The target is a bacterial DUF2283 domain-containing protein, or possibly one domain of it: MNVRYDKEGDILYILSSEGPVKDTVEVGEDVFLEIGENNEIVGIEIWQARKNVFIELIRYIEDIKNSVEHKIAG

The starting binder is an antibody Fv: VH: EVKLLESGGGLVQPGGSQKLSCAASGFTFSDYWMSWVRQAPGKGLEWIGEINKDGSTANYTPSLKDKFIISRDNAKNTLYLQMSKVRSEDTALYYCARSENNALAYWGQGTTLTVSS VL: DIVMTQAAFSNPVTLGTSASISCRSSKSVEHFFRGDQLYWYLQKPGQSPQLLIYQASNRASGVPDRFSSSGSGTDFTLRISRVEAEDVGVYYCAQNKYRRYTFGGGTKLEIK

In silico complex, binder last:
């Protein structure tokens, strides 16, 4: 899991797999999934990261792990 | 064949309200983000905003955020643009567009809104 | 916002020769997952815009291979080899890095 922060956009990027992105799916306020050619989760974007990340960090990481496992299995 | 048909334009008084429609056919409407873009006479393209697949979230150009409301009715395959407190500078050709690969890949023919003085 | 800058007119070109249209952004349009978020559109006289290039280098469906785009980050060029009469129109670049499209002012392609 590779994590990057875009300071200008205040966006936290979490890389799940590499590959070209074909679609973006909003899964919550300020939360997007980037979907690859084979419907795999390429990555996750958390917008307004300063506001959103510290309060939900542990819960969100667990949700991402569950979401990635579900998408790969499905 | 992907088709987008805008309607609801016409002549509107300053300060008035107007609702534009975009009828979609030839594809599964609910699978796509949709956008509105306008073009003032003799001017370039201005993105107004977009709406996600189920209509739960819309994003706007910041200067237009309090003037326009984008909505969709997936059961009717229709995209809407609600405009309030229109001014002469809102006179433009209004397009709807379907997003694909995060691009505005398919465009309608547009509907003209004219705000009289 | 990311400002997209284009010259209003291209240098006039002879049919069958090459044309180039430049686009510069005020900030990098590179997205961590989606690459350079740079798009090219053509608006022919009296018509709706049509997508030519998406994500900096990919031609849209049905677009001839004489259209290509190069560049990265903030400086991009659309190249049209073997210009044809139907290529006349206004070419817009646009970016969508933060899901907020901004268009350049457009460049009118002129034929001698």
């Amino acid at each position: 899991m590779n994590v990057r922060y875009d300071k200008e956009g205040d966006i936290l990027y979490i890389l799940s797999s590499e590959g070209p992105v074909k679609d973006t799916v909003e899964v919550g306020e300020d939360v997007f999934l980037e979907i690859g050619e084979n419907n795999e989760i390429v990555g996750i974007e958390i917008w307004q990261a300063r506001k959103n990340v510290f309060i939900e960090l542990i819960r969100y990481i667990e949700d991402i792990k569950n979401s990635v496992e579900h998408k790969i299995a499905g | 064949e992907v088709k987008l048909l805008e309607s609801g334009g016409g002549l509107v008084q300053p300060g008035g309200s107007q609702k534009l429609s975009c009828a979609a056919s030839g594809f599964t409407f609910s699978d796509y983000w949709m956008s509105w873009v306008r073009q003032a006479p003799g001017k370039g393209l201005e993105w107004i905003g977009e709406i996600n697949k189920d209509g739960s979230t819309a994003n706007y150009t910041p200067s237009l955020k309090d003037k326009f409301i984008i909505s969709r009715d997936n059961a009717k395959n229709t995209l809407y643009l609600q405009m309030s407190k229109v001014r002469s500078e809102d006179t433009a050709l209004y397009y709807c567009a379907r997003s694909e690969n995060n691009a505005l890949a398919y465009w309608g023919q547009g509907t003209t809104l004219t705000v009289s003085s | 916002d990311i400002v997209m800058t284009q010259a209003a007119f291209s240098n006039p070109v002879t049919l069958g020769t090459s044309a180039s249209i430049s686009c510069r952004s005020s900030k990098s349009v590179e997205h961590f997952f989606r690459g350079d978020q740079l798009y090219w559109y053509l608006q022919k006289p009296g018509q709706s815009p049509q997508l030519l290039i998406y994500q900096a280098s990919n031609r849209a469906s049905g677009v001839p291979d004489r259209f290509s785009s190069s560049g990265s980050g903030t400086d991009f060029t659309l190249r049209i080899s073997r210009v044809e009469a139907e290529d006349v129109g206004v070419y817009y670049c646009a970016q969508n890095k933060y899901r907020r499209y901004t268009f350049g002012g457009g460049t009118k392609l002129e034929i001698k």

The site lies mostly on the target's β-strands, where hydrophobic side chains such as Tyr13, Leu15 and Trp47 sit among acidic ones such as Glu26, Glu34 and Glu45. Antibody residues carry H: or L: for the heavy or light chain, and those without a prefix are the target's. Numbering is sequential along each chain.

Each variant is made from the current lead, the best design so far. All structures and effects on binding come from computation, and none has been measured in an experiment.

## Asparagine at L:27

What does L:Lys27Asn do in CDR-L1? It is predicted to be neutral. The lysine lies against the target's Glu8 and forms a salt bridge with it, while the shorter, uncharged asparagine hardly reaches it. That ion pair seems to contribute little, and the starting design remains the current lead.

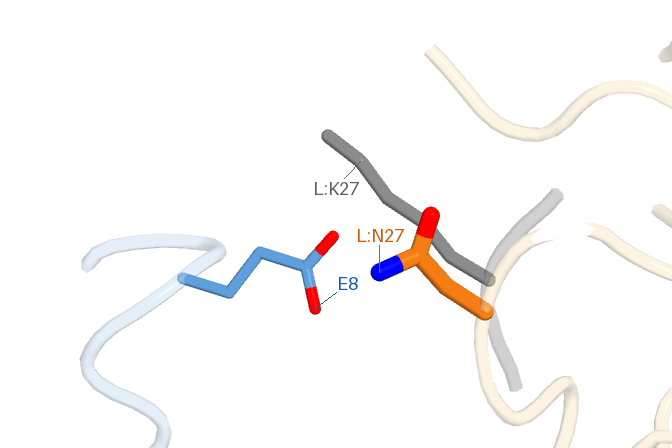
L:Lys27Asn beside Glu8, with the old side chain in gray, the new one in orange and the target in blue. These views use one predicted model apiece and draw its polar contacts as dashes; the text counts only contacts that most of the models share.

## Leucine at L:33

How does L:Phe33Leu fare further along CDR-L1? The modelled interface improves, and this variant becomes the current lead. Phenylalanine contacts the target's Tyr13, Ile14, Leu15, Glu34, Gly43, Ile44 and Glu45. Leucine gives up Ile14 and Glu45 but keeps the rest, and nearby L:His31 now settles against Tyr13 and Glu45. A smaller hydrophobic side chain may fill this patch while letting the loop sit closer.

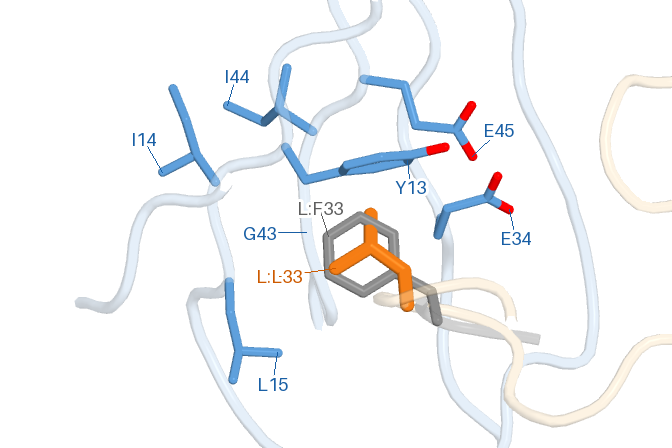
L:Phe33Leu among the target's Tyr13, Ile14, Leu15, Glu34, Gly43, Ile44 and Glu45.

## Isoleucine at L:99

What happens with L:Arg99Ile in CDR-L3? The variant is expected to be a much weaker binder and is dropped. Arginine rests against the target's Trp47, whereas with isoleucine the complex cannot be modelled reliably. A long, positively charged side chain suits an aromatic ring on an acidic surface, and a short, branched one probably cannot substitute.

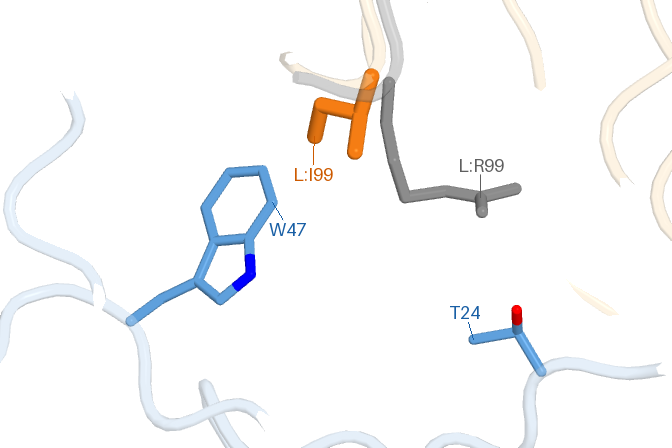
L:Arg99Ile laid onto the earlier design's pose, with the target's Thr24 and Trp47.

## Tyrosine at L:32

Does the hydroxyl added by L:Phe32Tyr matter? The modelled interaction stays about as strong, so phenylalanine is retained. Both rings at this CDR-L1 position lie against the target's Arg4, Tyr13 and Leu15. Tyrosine loses the contact with Asn2 and adds no hydrogen bond to the target, apparently with little consequence.

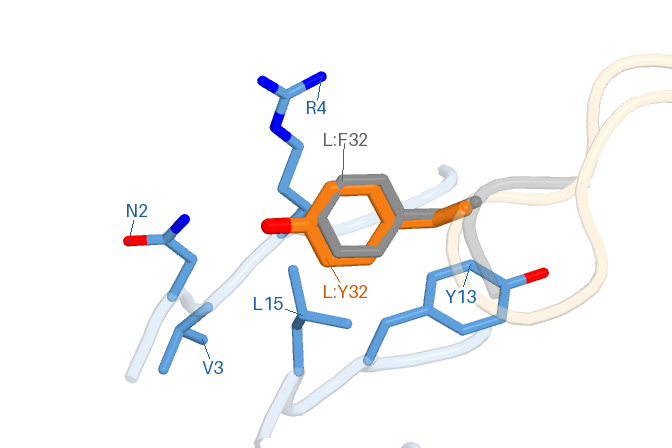
L:Phe32Tyr near the target's Asn2, Arg4, Tyr13 and Leu15.

## Tyrosine at L:33

What about the same side chain one position along, with L:Leu33Tyr? The modelled interface deteriorates sharply, and leucine stays. Its fit against the target's Tyr13, Leu15, Glu34, Gly43 and Ile44 gives way to an arrangement too uncertain to interpret. Since leucine also outperforms phenylalanine, space may be limited here, and tyrosine would add both bulk and a polar group to bury.

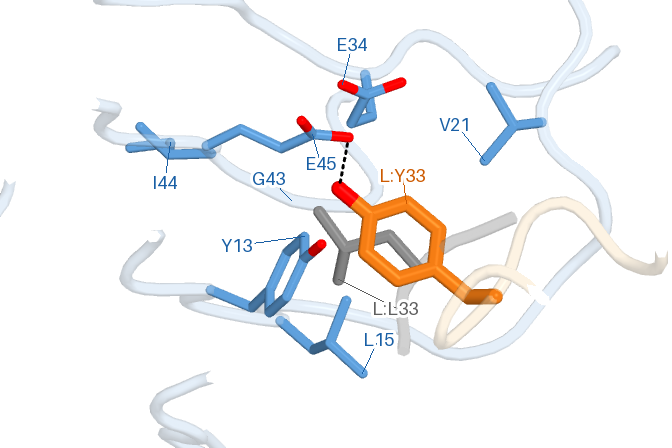
L:Leu33Tyr with target residues including Tyr13, Leu15, Glu34, Gly43 and Ile44.

## Histidine at L:34

How does CDR-L1 respond to L:Arg34His? The edit is predicted to be strongly deleterious and is not kept. Arginine lies along the target's Val21 and Glu34, forming salt bridges with Glu34 and Glu45. The histidine variant has no dependable placement. Being shorter and mostly uncharged at neutral pH, histidine is probably a poor partner for these glutamates.

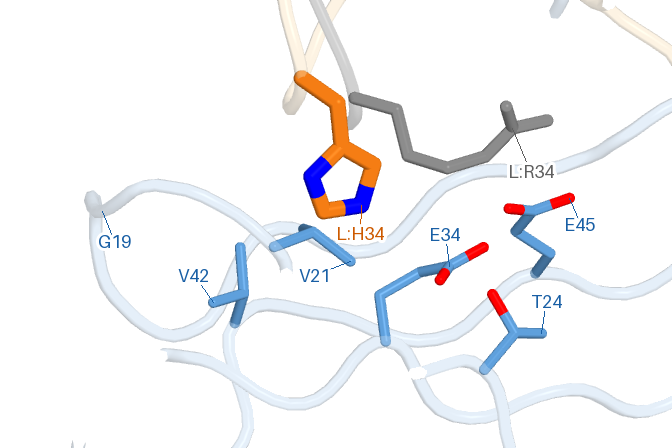
L:Arg34His laid onto the earlier design's pose, near the target's Val21, Glu34 and Glu45.

## Lysine at H:102

What comes of adding a positive charge to CDR-H3 with H:Asn102Lys? The modelled interaction gets much weaker, so asparagine remains. It only grazes the target's Thr24, and the lysine variant yields no trustworthy structure, so the contacts do not explain the loss. Even against an acidic target, extra positive charge can be costly.

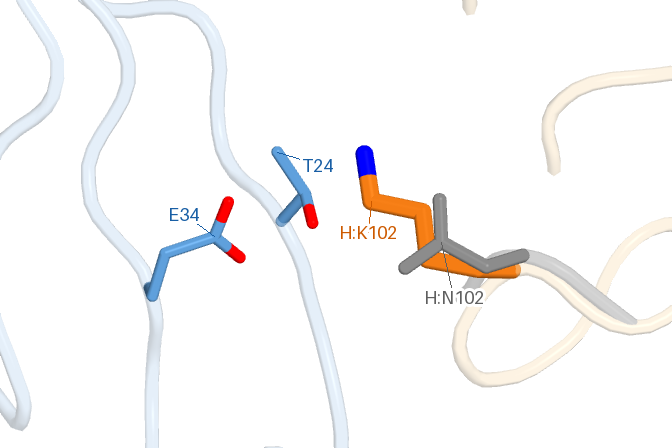
H:Asn102Lys laid onto the earlier design's pose, with the target's Thr24 and Glu34.

## Glutamate at L:99

What if L:Arg99Glu reverses the charge in CDR-L3? This is predicted to be very harmful, and the current lead keeps its arginine against the target's Trp47. Where the glutamate would sit is unclear, though repulsion from the acidic surface is plausible. Together with the isoleucine result, this suggests a need for arginine's reach, its charge or both.

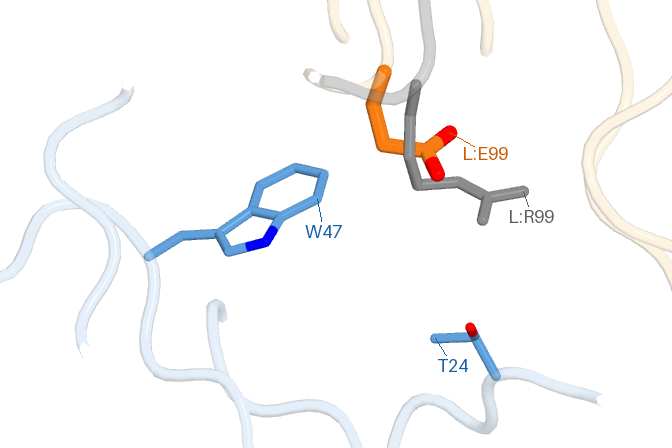
L:Arg99Glu with the target's Thr24 and Trp47.

## Arginine at L:27

Does the choice of basic residue count in L:Lys27Arg? The modelled interface is essentially unchanged, and lysine stays. Arginine reproduces both the packing and the salt bridge with the target's Glu8. As asparagine does about as well without the bridge, this position looks permissive.

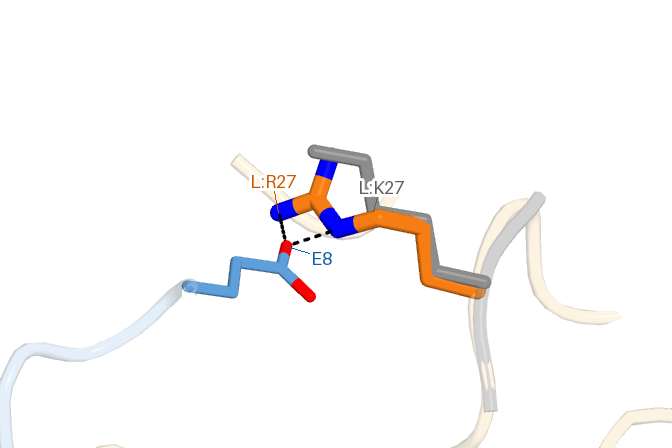
L:Lys27Arg beside the target's Glu8.

## Tyrosine at L:55

What does L:Gln55Tyr do in CDR-L2? The variant is expected to be a stronger binder and takes over as the current lead. Glutamine only brushes the target's Val21, while tyrosine hydrogen-bonds to its backbone. Elsewhere, H:Thr57 gains packing against Glu26, and L:Arg99 against the target's Phe32. The benefit could come from tyrosine's longer reach, from a small resettling of the whole interface, or both.

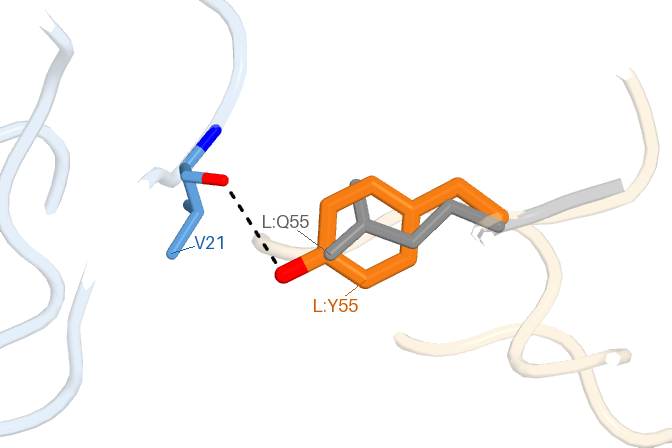
L:Gln55Tyr beside the target's Val21.

## Phenylalanine at L:98

What follows when L:Tyr98Phe removes a hydroxyl from CDR-L3? The modelled interaction becomes far weaker, so tyrosine is kept. Phenylalanine still rests on the target's Asp6, Gly9 and Ile11, but cannot make the hydrogen bond to Asp6. A backbone hydrogen bond between H:Asn101 and the target's Lys22 also disappears. The hydroxyl may therefore help hold the antibody in register beyond its own patch.

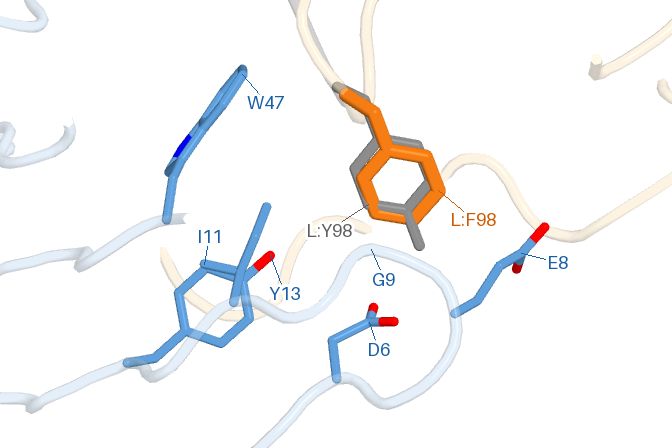
L:Tyr98Phe with target residues including Asp6, Gly9 and Ile11.

## Tyrosine at H:101

How does CDR-H3 take an aromatic ring, in H:Asn101Tyr? The edit is predicted to be beneficial and joins the current lead. Asparagine's contribution is a backbone-to-backbone hydrogen bond with the target's Lys22. Tyrosine preserves it, lies against Val21, Lys22 and Glu37, and hydrogen-bonds to Glu37. L:Arg34 also regains its salt bridge to Glu45. A ring with a polar tip seems well matched to this mix of hydrophobic and charged surface.

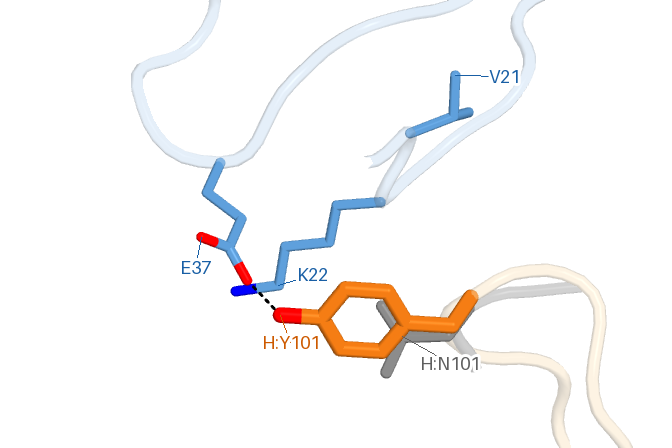
H:Asn101Tyr with the target's Val21, Lys22 and Glu37.

## Serine at H:57

Does trimming a methyl group from CDR-H2 with H:Thr57Ser make a difference? It is predicted to be harmless but brings no gain, so threonine stays. Threonine both hydrogen-bonds to and leans on the target's Glu26, which serine scarcely contacts. That link appears dispensable, perhaps because H:Asn52 also hydrogen-bonds to Glu26.

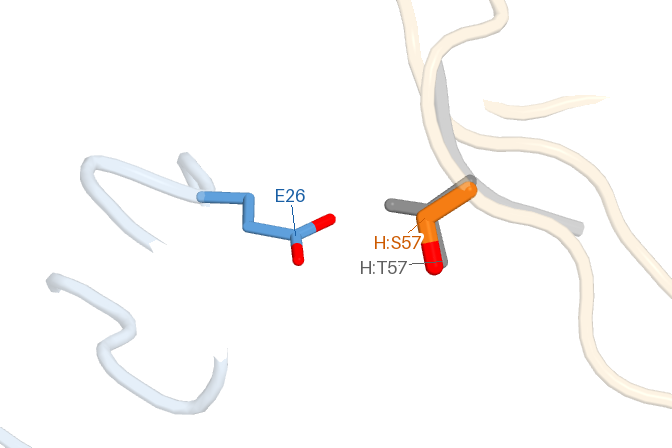
H:Thr57Ser beside the target's Glu26.

## Threonine at H:99

What about adding a methyl group to CDR-H3 with H:Ser99Thr? The variant is expected to bind about as well, and the current lead stands. Neither side chain makes a lasting contact with the target, which probably explains why so modest an edit goes unnoticed.

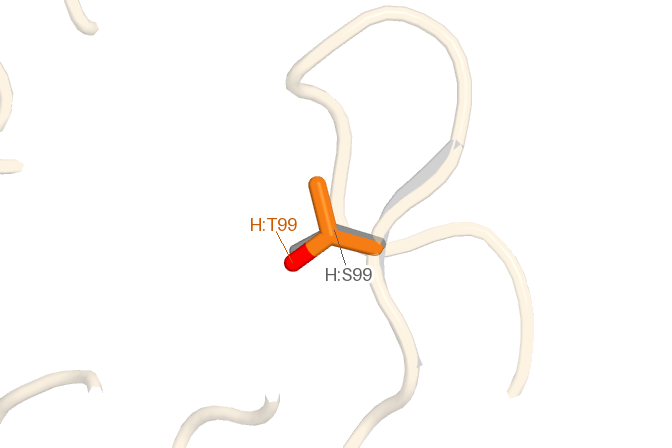
H:Ser99Thr, with no target residue close enough to be drawn.

## Glutamate at L:32

What happens when L:Phe32Glu trades a ring for an acid? The edit is predicted to be neutral and is not carried forward. Glutamate keeps contact with the target's Arg4 and Tyr13, loses Asn2 and Leu15, and forms a salt bridge with Arg4. The new ion pair may offset the lost packing, or neither may matter much.

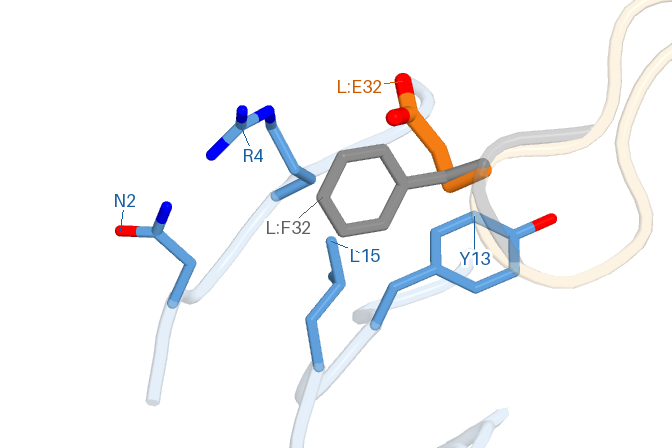
L:Phe32Glu near the target's Asn2, Arg4, Tyr13 and Leu15.

## Glutamine at L:55

What does the reversal L:Tyr55Gln do at this stage? The modelled interface holds about level, and tyrosine stays in the current lead. Glutamine lacks the ring's packing against the target's Val21, and H:Thr57 loses its packing against Glu26, but glutamine now makes the hydrogen bond to the Val21 backbone itself. Tyrosine's earlier advantage seems to depend on context, perhaps because H:Tyr101 now steadies the same stretch of target.

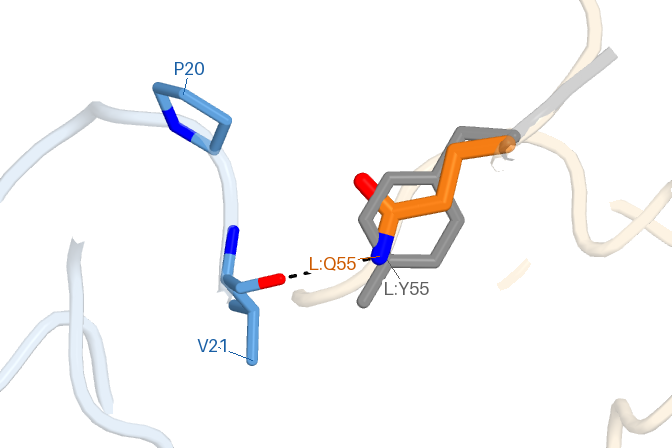
L:Tyr55Gln with the target's Pro20 and Val21.

## Leucine at L:32

How does a smaller hydrophobic residue fare in L:Phe32Leu? Predicted binding hardly moves, and phenylalanine remains. Leucine touches only the target's Tyr13, giving up Asn2, Arg4 and Leu15. With no salt bridge to compensate this time, the result suggests that the ring's extra contacts are worth little.

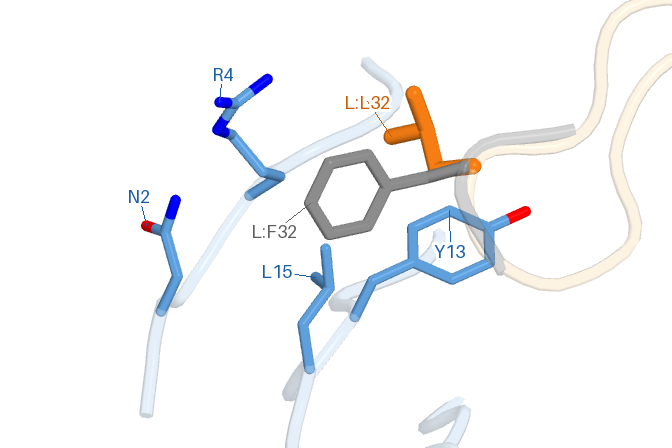
L:Phe32Leu near the target's Asn2, Arg4, Tyr13 and Leu15.

## Arginine at L:27 in a new background

Does L:Lys27Arg behave differently with tyrosines at L:55 and H:101? It is again predicted to be neutral, and lysine is retained. Either side chain lies against the target's Glu8 and pairs with its charge, so arginine appears to offer nothing new.

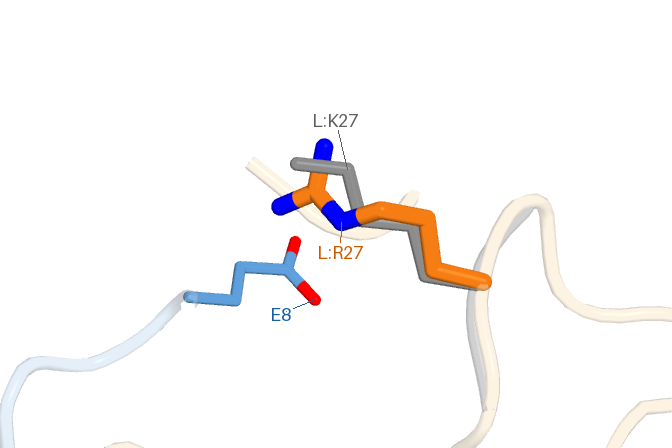
L:Lys27Arg next to the target's Glu8.

## What this target wants

The best design overall carries L:Phe33Leu/L:Gln55Tyr/H:Asn101Tyr. It is expected to be a much stronger binder than the starting antibody, although its interface is predicted with only moderate confidence.

Its sequence is: VH: EVKLLESGGGLVQPGGSQKLSCAASGFTFSDYWMSWVRQAPGKGLEWIGEINKDGSTANYTPSLKDKFIISRDNAKNTLYLQMSKVRSEDTALYYCARSEYNALAYWGQGTTLTVSS VL: DIVMTQAAFSNPVTLGTSASISCRSSKSVEHFLRGDQLYWYLQKPGQSPQLLIYYASNRASGVPDRFSSSGSGTDFTLRISRVEAEDVGVYYCAQNKYRRYTFGGGTKLEIK

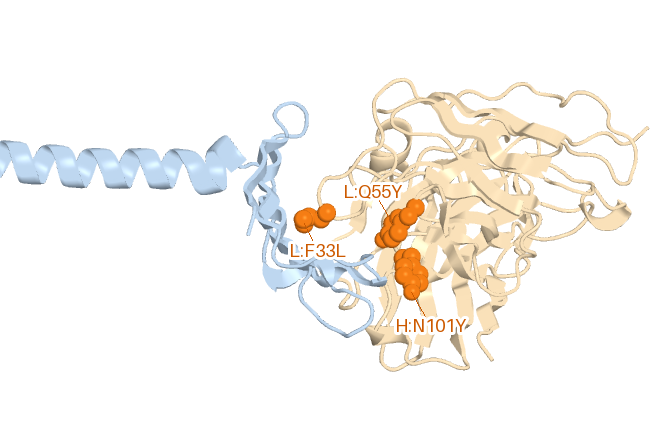
The whole final complex, with the target in pale blue, the binder in pale orange and the side chains that differ from the start as orange spheres.

The predictions favor a light chain anchored through CDR-L1 and CDR-L3. L:33 does best with a compact hydrophobic residue, leucine, on the patch around the target's Tyr13, Leu15 and Ile44. Arginine is preferred at L:34, where it pairs with Glu34 and Glu45, and at L:99, against the target's Phe32 and Trp47. At L:98 the preference is for tyrosine, with its hydroxyl bonded to Asp6.

Around the target's Val21 and Lys22, the predictions favor hydrogen bonds to the backbone supported by packing. Tyrosine at H:101 supplies both and also reaches Glu37. Once it is present, either tyrosine or glutamine serves at L:55. H:Trp33, H:Asn52 and H:Lys53 make polar contacts with Thr24, Glu26 and Asp23 respectively, but no variant tests their importance.

There is apparent freedom at L:27 and L:32, despite their visible contacts, and serine and threonine look interchangeable at H:57 and H:99. The predictions argue against an aromatic ring at L:33, especially tyrosine, and against losing the arginines at L:34 and L:99, removing the L:98 hydroxyl or placing lysine at H:102.